The target is thioredoxin from Kickxellomycotina.

Target sequence: MRFSQRRLYSSKGGQVLEATEANFEKDVLESPVPTVVDFYADWCGPCKMLGPIIEKAVKKDARVNLAKVNVDENLTLASDYKITSLPTVVGFRNGEPVAAFVGMRPPAAVEEFIQSIATDTEK

Starting nanobody, numbered sequentially rather than by an antibody scheme: QVQLVESGGALVQPGGSLRLSCAASGFTSDNLTYRWYRQAPGKEREWVAGMIVVISYTSYEDSVKGRFTISRDDARNTVYLQMNSLKPEDTAVYYCNVFRGKDYWGQGTQVTVSS

Predicted starting complex, target first:
């Protein structure tokens, strides 16, 4: 009949989750809502500064979700997307990457990135 | 000055090949997404292929997958679209697009596939 609890997450937008190799396909790739993925590590100073900025922007826009991926705990996932520098932020829409950036960015630039992922333009 | 210049469009027979080039200037960062779009007469512009530079990710619209290949020459800041096994439905003006906070467009190059 209707959606499971996990699909309610996917359909709402503005959600923040920790993504792993175990849930990435279901919660990110299969999400009907575009997702911004923040690849980070606990030792990464710039990641600690960028993470809160992205969270705030995602909750403000609410048209996309935020998935945070710890690369040290998800080596295969990081390798699959060729994550070689941190922080790396990748926008997903319809199960595929559509844009990305590396490094710190000011809040206005993060908001612009999220807007571009949230639009209804195909790829 | 930000500038995109496409080239390589031509008239070609079905089954033929072409390589399109997009020379990009005025961009100073690898935080770029390159895209190819096309627009046939009387139709809406459609996405064809894309490349996200920082993660070396390439993607293709279903009808061109396996026939078209996007690539980049880092030294020349030039993106290519290799088009093989061309079909009449590939006839269009092809546009290069760079996304960096907003969309930047070239003027387009005409590809015509006709026997």
């Amino acid at each position: 009949m209707r959606f499971s609890q996990r699909r309610l997450y996917s359909s709402k937008g503005g959600q923040v989750l920790e993504a792993t190799e175990a849930n990435f396909e279901k919660d990110v790739l299969e999400s009907p809502v575009p997702t911004v993925v923040d690849f980070y590590a606990d030792w990464c100073g710039p990641c600690k500064m960028l993470g809160p900025i992205i969270e705030k922007a995602v909750k403000k826009d609410a048209r996309v979700n935020l998935a945070k991926v710890n690369v040290d705990e998800n080596l295969t996932l990081a390798s699959d997307y060729k994550i070689t520098s941190l922080p790396t932020v990748v926008g997903f829409r319809n199960g595929e990457p559509v844009a990305a950036f590396v490094g710190m960015r000011p809040p206005a630039a993060v908001e612009e990135f999220i807007q571009s992922i949230a639009t209804d333009t195909e790829k | 000055q930000v500038q995109l210049v496409e080239s390589g469009g031509a008239l070609v027979q079905p089954g033929g090949s072409l390589r399109l080039s997009c020379a990009a200037s005025g961009f100073t960062s690898d935080n770029l997404t390159y895209r190819w779009y096309r627009q046939a007469p009387g139709k809406e512009r459609e996405w064809v292929a894309g490349m996200i530079v920082v993660i070396s990710y390439t993607s293709y619209e279903d009808s061109v997958k396996g026939r078209f290949t996007i690539s980049r020459d880092d030294a020349r800041n030039t993106v290519y679209l290799q088009m093989n096994s061309l079909k009449p439905e590939d006839t269009a003006v092809y546009y290069c697009n760079v996304f960096r906070g907003k969309d930047y467009w070239g003027q387009g190059t005409q590809v015509t596939v006709s026997s």

All structures and binding outcomes here are computed predictions, not measurements.

Step 1 makes T58I in CDR2 and G101L in CDR3. Binder Thr58 has no lasting target contact, and Gly101 only grazes target Glu112. The pair is expected to strengthen the complex, and the variant becomes the parent, the design on which further substitutions are made. Ile58 stays out of contact, while Leu101 rests on Ala109 in a target helix. This added nonpolar contact is the likelier cause, though neither substitution is tested alone.

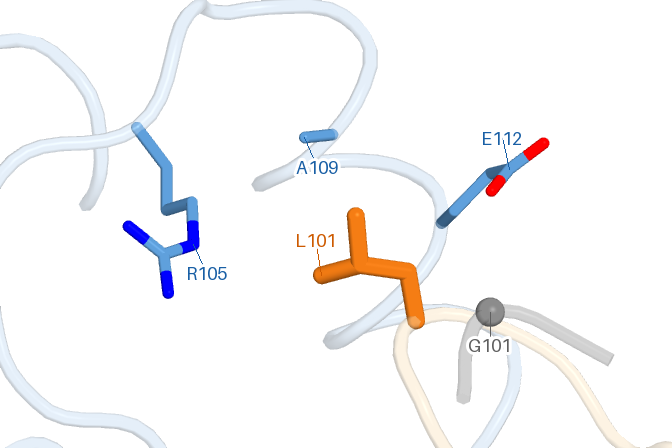
G101L beside target Arg105, Ala109 and Glu112, with the old side chain gray, the new one orange and target residues blue. Each close-up shows one of several predicted models, with close polar atoms joined by dashes; only those that persist from model to model count as bonds in the text.

Step 2 tries I55Y and F99Y. Binder Ile55 touches target Val90, and binder Phe99 lies against target Ala99, Phe113 and Ser116. The change seems to hurt predicted binding badly, so the parent stays. The variant cannot be placed reliably. Both substitutions bring a hydroxyl to largely nonpolar contacts, which may be costly.

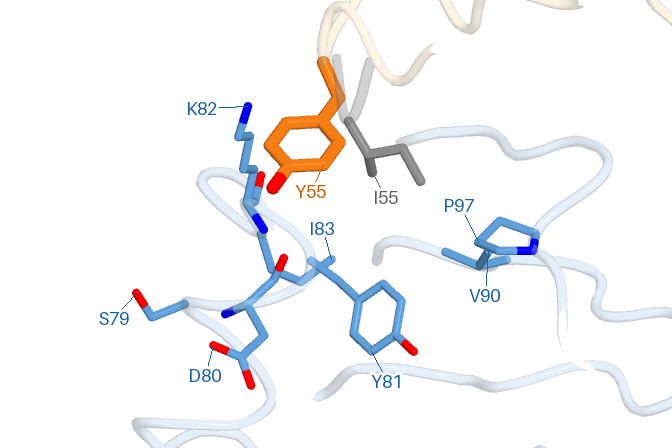
I55Y overlaid on the parent's pose, near target Tyr81, Ile83, Val90 and Pro97.

Step 3 pairs V54A with D103N. Binder Val54 covers target strand residues Ala100, Phe101 and Val102, while binder Asp103 skims target Ser116. The variant is predicted to associate much less readily than the parent and is dropped. Ala54 only brushes target Lys82 and Val102, Asn103 still skims Ser116, and binder Ile55 gains target Pro97. Lost strand packing in this pose may matter, as may the lost charge.

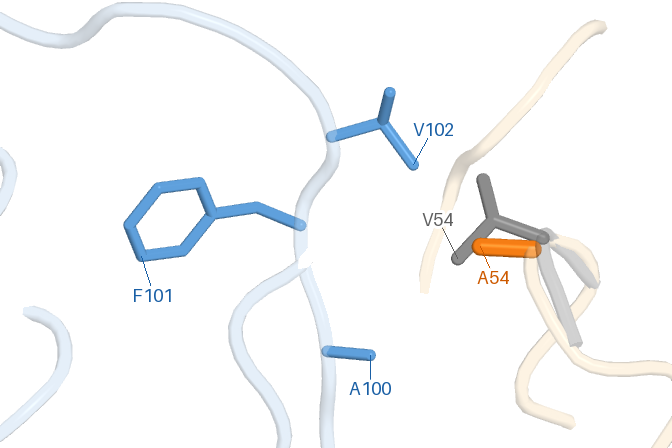
V54A with target Ala100, Phe101 and Val102.

Step 4 makes V54I and Y57R in CDR2. Val54 lies along target Ala100 to Val102, and Tyr57 leans on target Pro97. Relative to the parent, which is kept, the pair makes the modelled interaction far weaker. Both new residues keep the same partners, so the contacts do not explain the result.

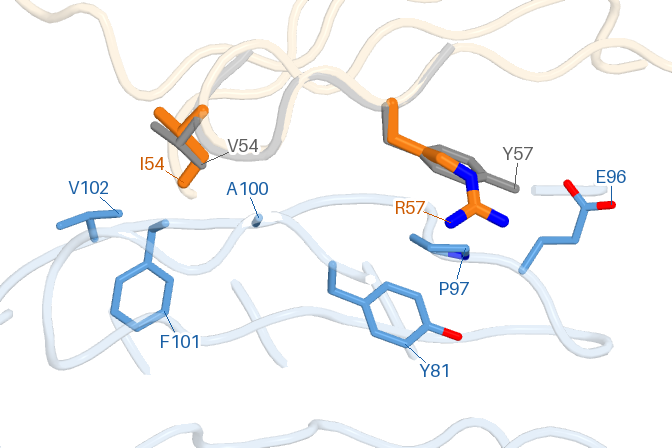
V54I and Y57R with target Tyr81, Pro97, Ala100, Phe101 and Val102.

Step 5 combines R35Q in CDR1 with F99L. Arg35 hydrogen-bonds to the backbone of target Val98, and Phe99 meets target Ala99, Phe113 and Ser116. Computed binding is much weaker, and neither substitution is kept. No dependable pose emerges. The shorter glutamine may miss the backbone, and leucine may cover less surface than the ring.

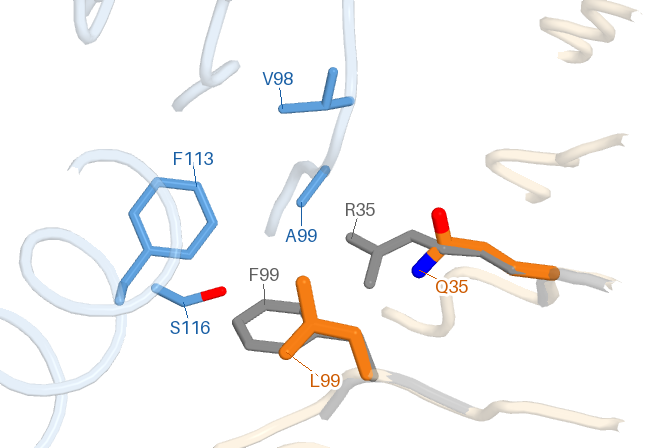
F99L and R35Q overlaid on the parent's pose, with target Val98, Ala99, Phe113 and Ser116.

Step 6 tries N31F in CDR1 with D103E. Asn31 touches target Phe101 and hydrogen-bonds to the target's Val102 backbone, while Asp103 grazes target Ser116. Upon these substitutions, the complex is predicted to form more readily, and the variant becomes the parent.

Phe31 gives up the hydrogen bond but nestles against target Phe101 and Phe113, and the pose shifts. Binder Asp30 gains a salt bridge to target Arg105, binder Thr33 bonds to the target's Val98 backbone in place of Arg35, and binder Tyr57 reaches target Tyr81. Binder Trp47 and Ile55 leave target Lys123 and Val90, respectively. Glu103 sits near the like-charged target Asp120, so the aromatic cluster is the more plausible benefit, although it is not isolated.

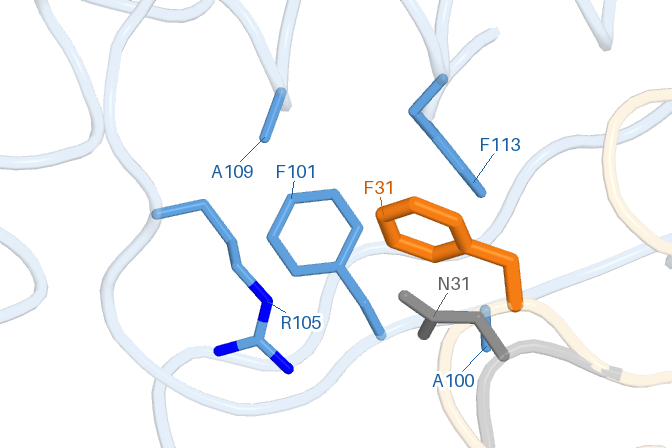
N31F, with the old binder overlaid on the new pose, beside target Phe101, Arg105 and Phe113.

Step 7 makes F31L and L101V. Binder Phe31 contacts target Phe101 and Phe113, and binder Leu101 now lies on target Glu112 and Ser116. The pair is expected to weaken the complex greatly and is discarded. Its placement is uncertain. Both side chains stay nonpolar but shrink, suggesting that size and shape matter along with hydrophobicity.

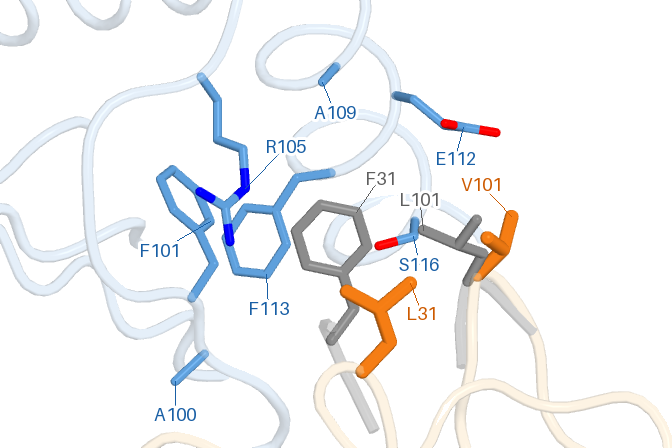
F31L and L101V overlaid on the parent's pose, with target Phe101, Glu112, Phe113 and Ser116.

Step 8 pairs Y57F with F99R. Tyr57 rests on target Tyr81 and Pro97, and Phe99 on target Ala99 and Ser116. The change seems to hurt severely in the prediction, leaving the parent in place. There is no trustworthy pose. Burying arginine's charge could be responsible, but so could removing the tyrosine hydroxyl.

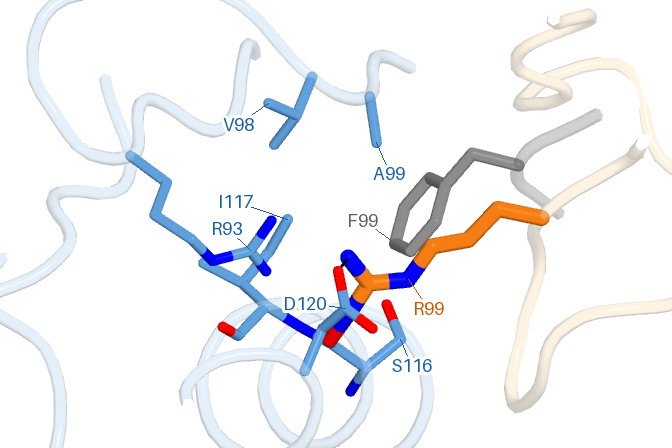
F99R with target Arg93, Ala99, Ser116 and Asp120.

Step 9 tries T33V and F99A. Thr33 hydrogen-bonds to the target's Val98 backbone, and Phe99 spans target Ala99 and Ser116. The modelled variant associates far less readily than the parent and is set aside. Its contacts are unresolved, but valine lacks threonine's hydroxyl and alanine lacks the ring, so both polar and nonpolar anchoring may suffer.

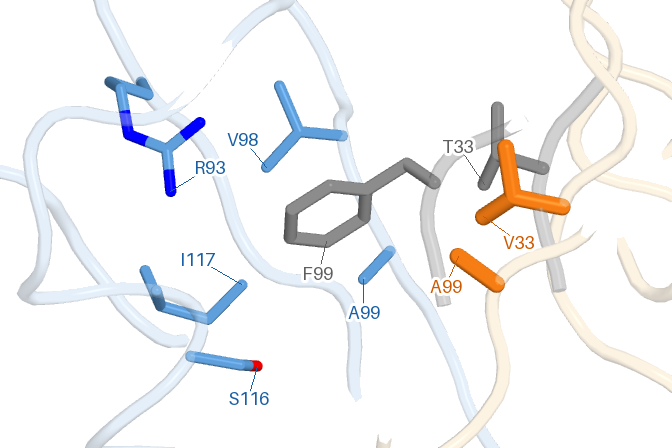
F99A and T33V with target Val98, Ala99 and Ser116.

Step 10 combines V54A and L101F. Binder Val54 covers target Ala100 to Val102, and binder Leu101 touches target Glu112 and Ser116. Together they make the predicted interaction stronger, and both are carried forward. Binder Phe101 adds target Phe113 to its helix contacts, and Ala54 holds target Ala100 and Phe101. Binder Asp30 loses its salt bridge, and binder Glu103 nears the like-charged target Glu122. The ring probably covers the helix better. Unlike in step 3, Ala54 stays seated on the strand, so its effect may depend on the surrounding residues.

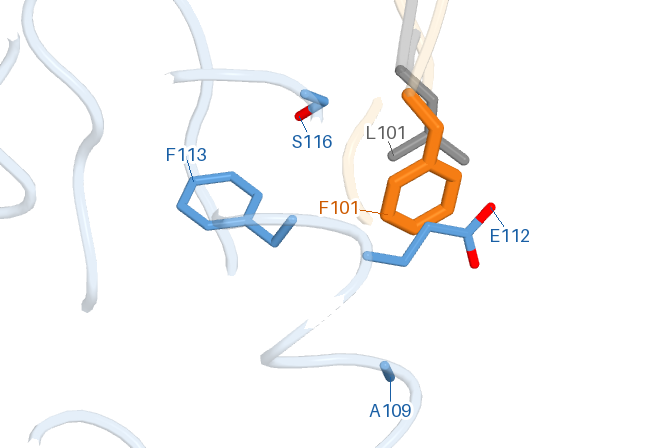
L101F with target Ala109, Glu112, Phe113 and Ser116.

Step 11 makes A54L and S56Y. Ala54 sits on target Ala100 and Phe101, while Ser56 hardly reaches target Lys82. The computation gives much weaker binding, so the parent stands. No clear pose results; enlarging both side chains may crowd CDR2 against the target.

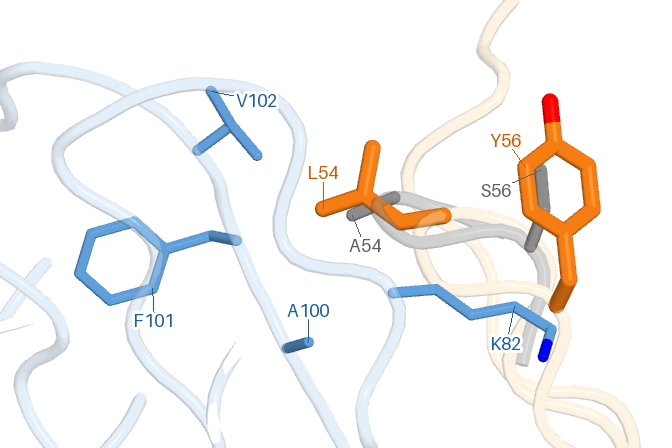
A54L and S56Y with target Lys82, Ala100, Phe101 and Val102.

Step 12 tries F31D and F101L. Binder Phe31 touches target Phe101, Arg105 and Phe113, and binder Phe101 touches target Glu112, Phe113 and Ser116. With this pair, the modelled complex forms far less readily, and the variant is dropped. Asp31 keeps target Phe101 and forms a salt bridge with Arg105, while Leu101 moves to target Ala109. In the binder, Ala54 leaves the strand, Arg35 replaces Thr33 at target Val98, and Ile55 gains target Val90 and Pro97. The salt bridge apparently cannot offset losing both rings around target Phe113.

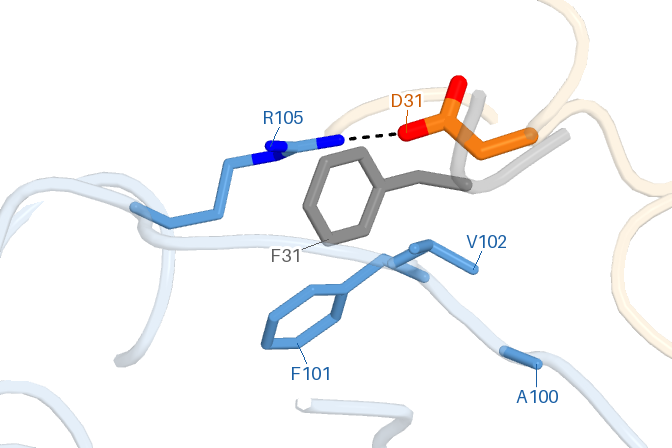
F31D, with the old binder overlaid on the new pose, beside target Phe101 and Arg105.

Step 13 pairs F31K with I55H. Phe31 lies among target Phe101, Arg105 and Phe113, and Ile55 on target Ala100. The pair is expected to weaken the complex sharply and is not kept. The pose is unreliable. Lysine may be repelled by target Arg105, and histidine may be too polar for its site.

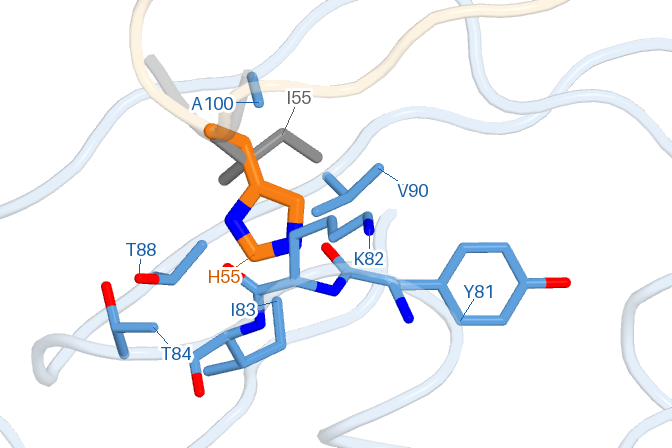
I55H overlaid on the parent's pose, near target Ile83, Thr88, Val90 and Ala100.

Step 14 makes R35L and I52V. Arg35 now forms a salt bridge with target Glu122, and Ile52 stretches along target Pro97 to Ala100. The change seems to hurt computed binding greatly, and the parent remains. No convincing pose is found. Leucine cannot form the salt bridge and valine offers less surface, so either could contribute.

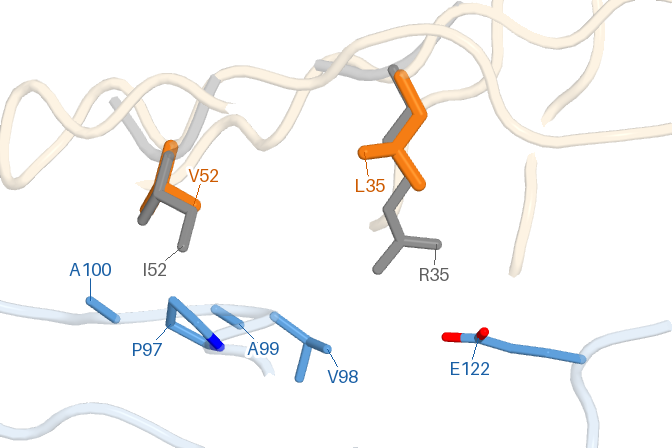
I52V and R35L overlaid on the parent's pose, with target Pro97 to Ala100 and Glu122.

Step 15 combines F31D and F101Y. Both original rings touch target Phe113; position 31 also meets target Phe101 and Arg105, and position 101 target Glu112 and Ser116. The variant is predicted to associate much less readily and is discarded. Asp31 forms a salt bridge with target Arg105, and Tyr101 hydrogen-bonds to that arginine while resting on target Ala109 and Glu112. Neither reaches target Phe113, though binder Phe99 now does, and the strand contacts rearrange. As in step 12, new polar bonds seem a poor exchange for the aromatic cluster.

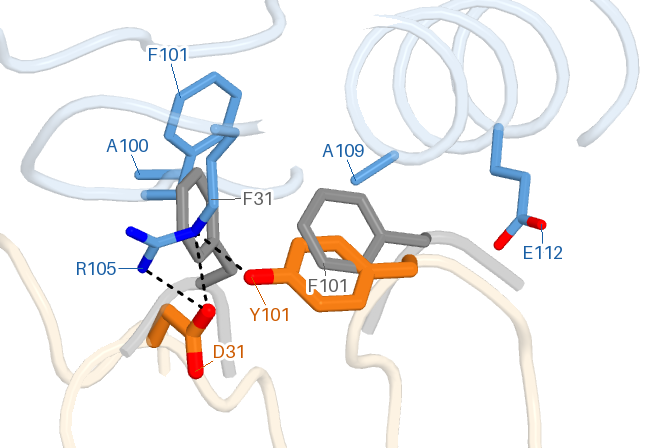
F101Y and F31D, with the old binder overlaid on the new pose, beside target Phe101, Arg105, Ala109 and Glu112.

Step 16 tries A54V and F99W. Ala54 contacts target Ala100 and Phe101, and Phe99 target Ala99 and Ser116. Relative to the parent, which is retained, the computed interaction is far weaker. Val54 adds target Val102, Trp99 keeps the same partners, and binder Glu103 leaves target Glu122. These contacts do not account for the loss. Since earlier parents carry Val54, tryptophan's bulk is a tentative suspect.

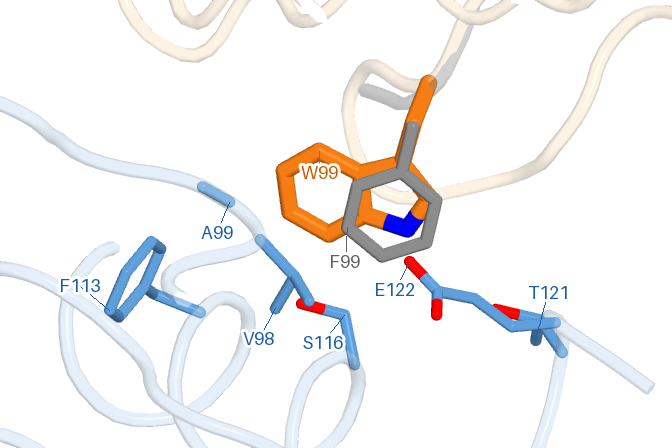
F99W with target Ala99, Phe113, Ser116 and Glu122.

Step 17 makes Y57K and F99L. Tyr57 lies against target Tyr81 and Pro97, and Phe99 against target Ala99 and Ser116. Computed binding is much weaker, and the parent stays. Lys57 retains only target Pro97, and Leu99 merely brushes its neighbours. Binder Phe31 loses target Arg105, while binder Glu103 gains a hydrogen bond to target Thr121. Looser packing without the rings is the likely cause.

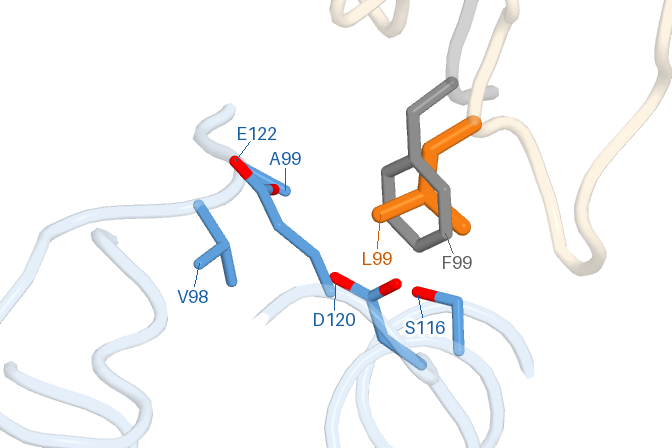
F99L with target Val98, Ala99, Ser116 and Asp120.

Step 18 pairs I52S with F101Y. Binder Ile52 covers target Pro97 to Ala100, and binder Phe101 target Glu112, Phe113 and Ser116. After these substitutions, the complex is predicted to form far less readily, and neither is kept. The binder has no settled position. Serine probably leaves the strand poorly covered, and tyrosine's hydroxyl may disturb the helix contact.

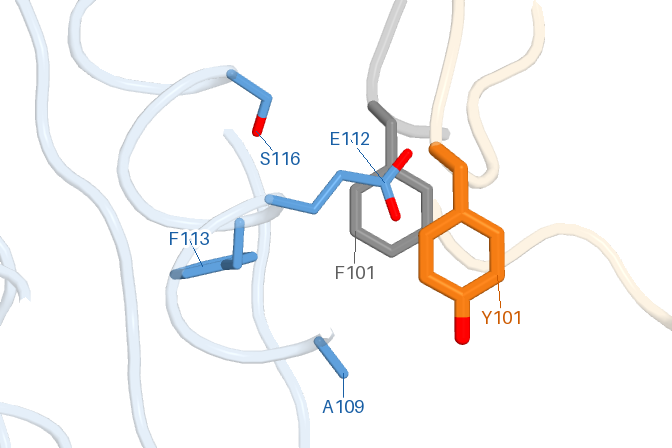
F101Y overlaid on the parent's pose, with target Ala109, Glu112, Phe113 and Ser116.

Step 19 tries I55G and F101S. Binder Ile55 touches target Ala100, and binder Phe101 target Glu112, Phe113 and Ser116. The pair is expected to weaken the complex greatly and is dropped. No reliable pose appears, plausibly because both loops lose nonpolar surface.

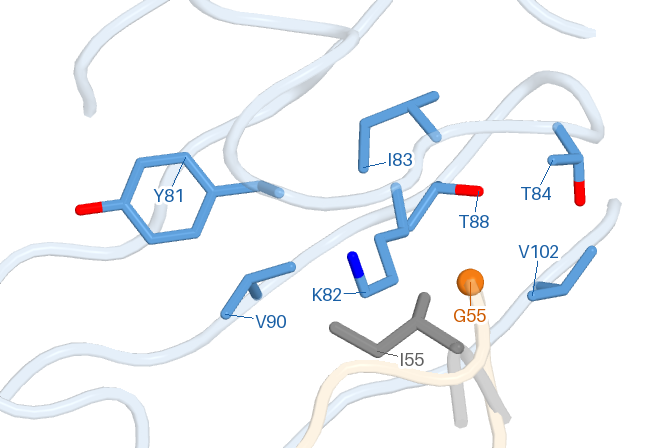
I55G with target Ile83, Thr88, Val90 and Val102.

The best design is the one from step 10, which is predicted to bind far better than the start. It carries N31F, V54A, T58I, G101F and D103E.

Final sequence: QVQLVESGGALVQPGGSLRLSCAASGFTSDFLTYRWYRQAPGKEREWVAGMIVAISYISYEDSVKGRFTISRDDARNTVYLQMNSLKPEDTAVYYCNVFRFKEYWGQGTQVTVSS

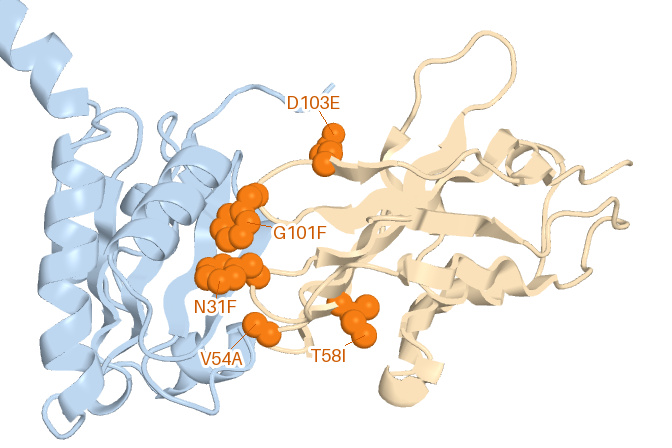
The whole final complex, with the target pale blue, the binder pale orange and side chains that differ from the start as orange spheres.

The predictions favor a binder that covers the target's Pro97 to Val102 strand and the neighbouring helix with well-fitted nonpolar side chains. They prefer phenylalanine at binder positions 31 and 101, both meeting target Phe113, and at position 99, spanning target Ala99 and Ser116. In CDR2 they favor isoleucine at 52 and 55 and a small residue at 54 along the strand, with Tyr57 against target Tyr81 and Pro97. Polar support comes from binder Thr33 at the target's Val98 backbone and binder Arg35 at target Glu122. Binder Ile58 and Glu103 are carried along without evidence of a benefit of their own.

Because every step changes two residues, these preferences are inferences. The predictions argue against charge at binder position 31, replacing Phe99, smaller or hydroxyl-bearing replacements for the ring at 101, trimming Ile52 or Ile55, and adding bulk across 54 to 56. New polar bonds to target Arg105 are not expected to repay lost aromatic packing.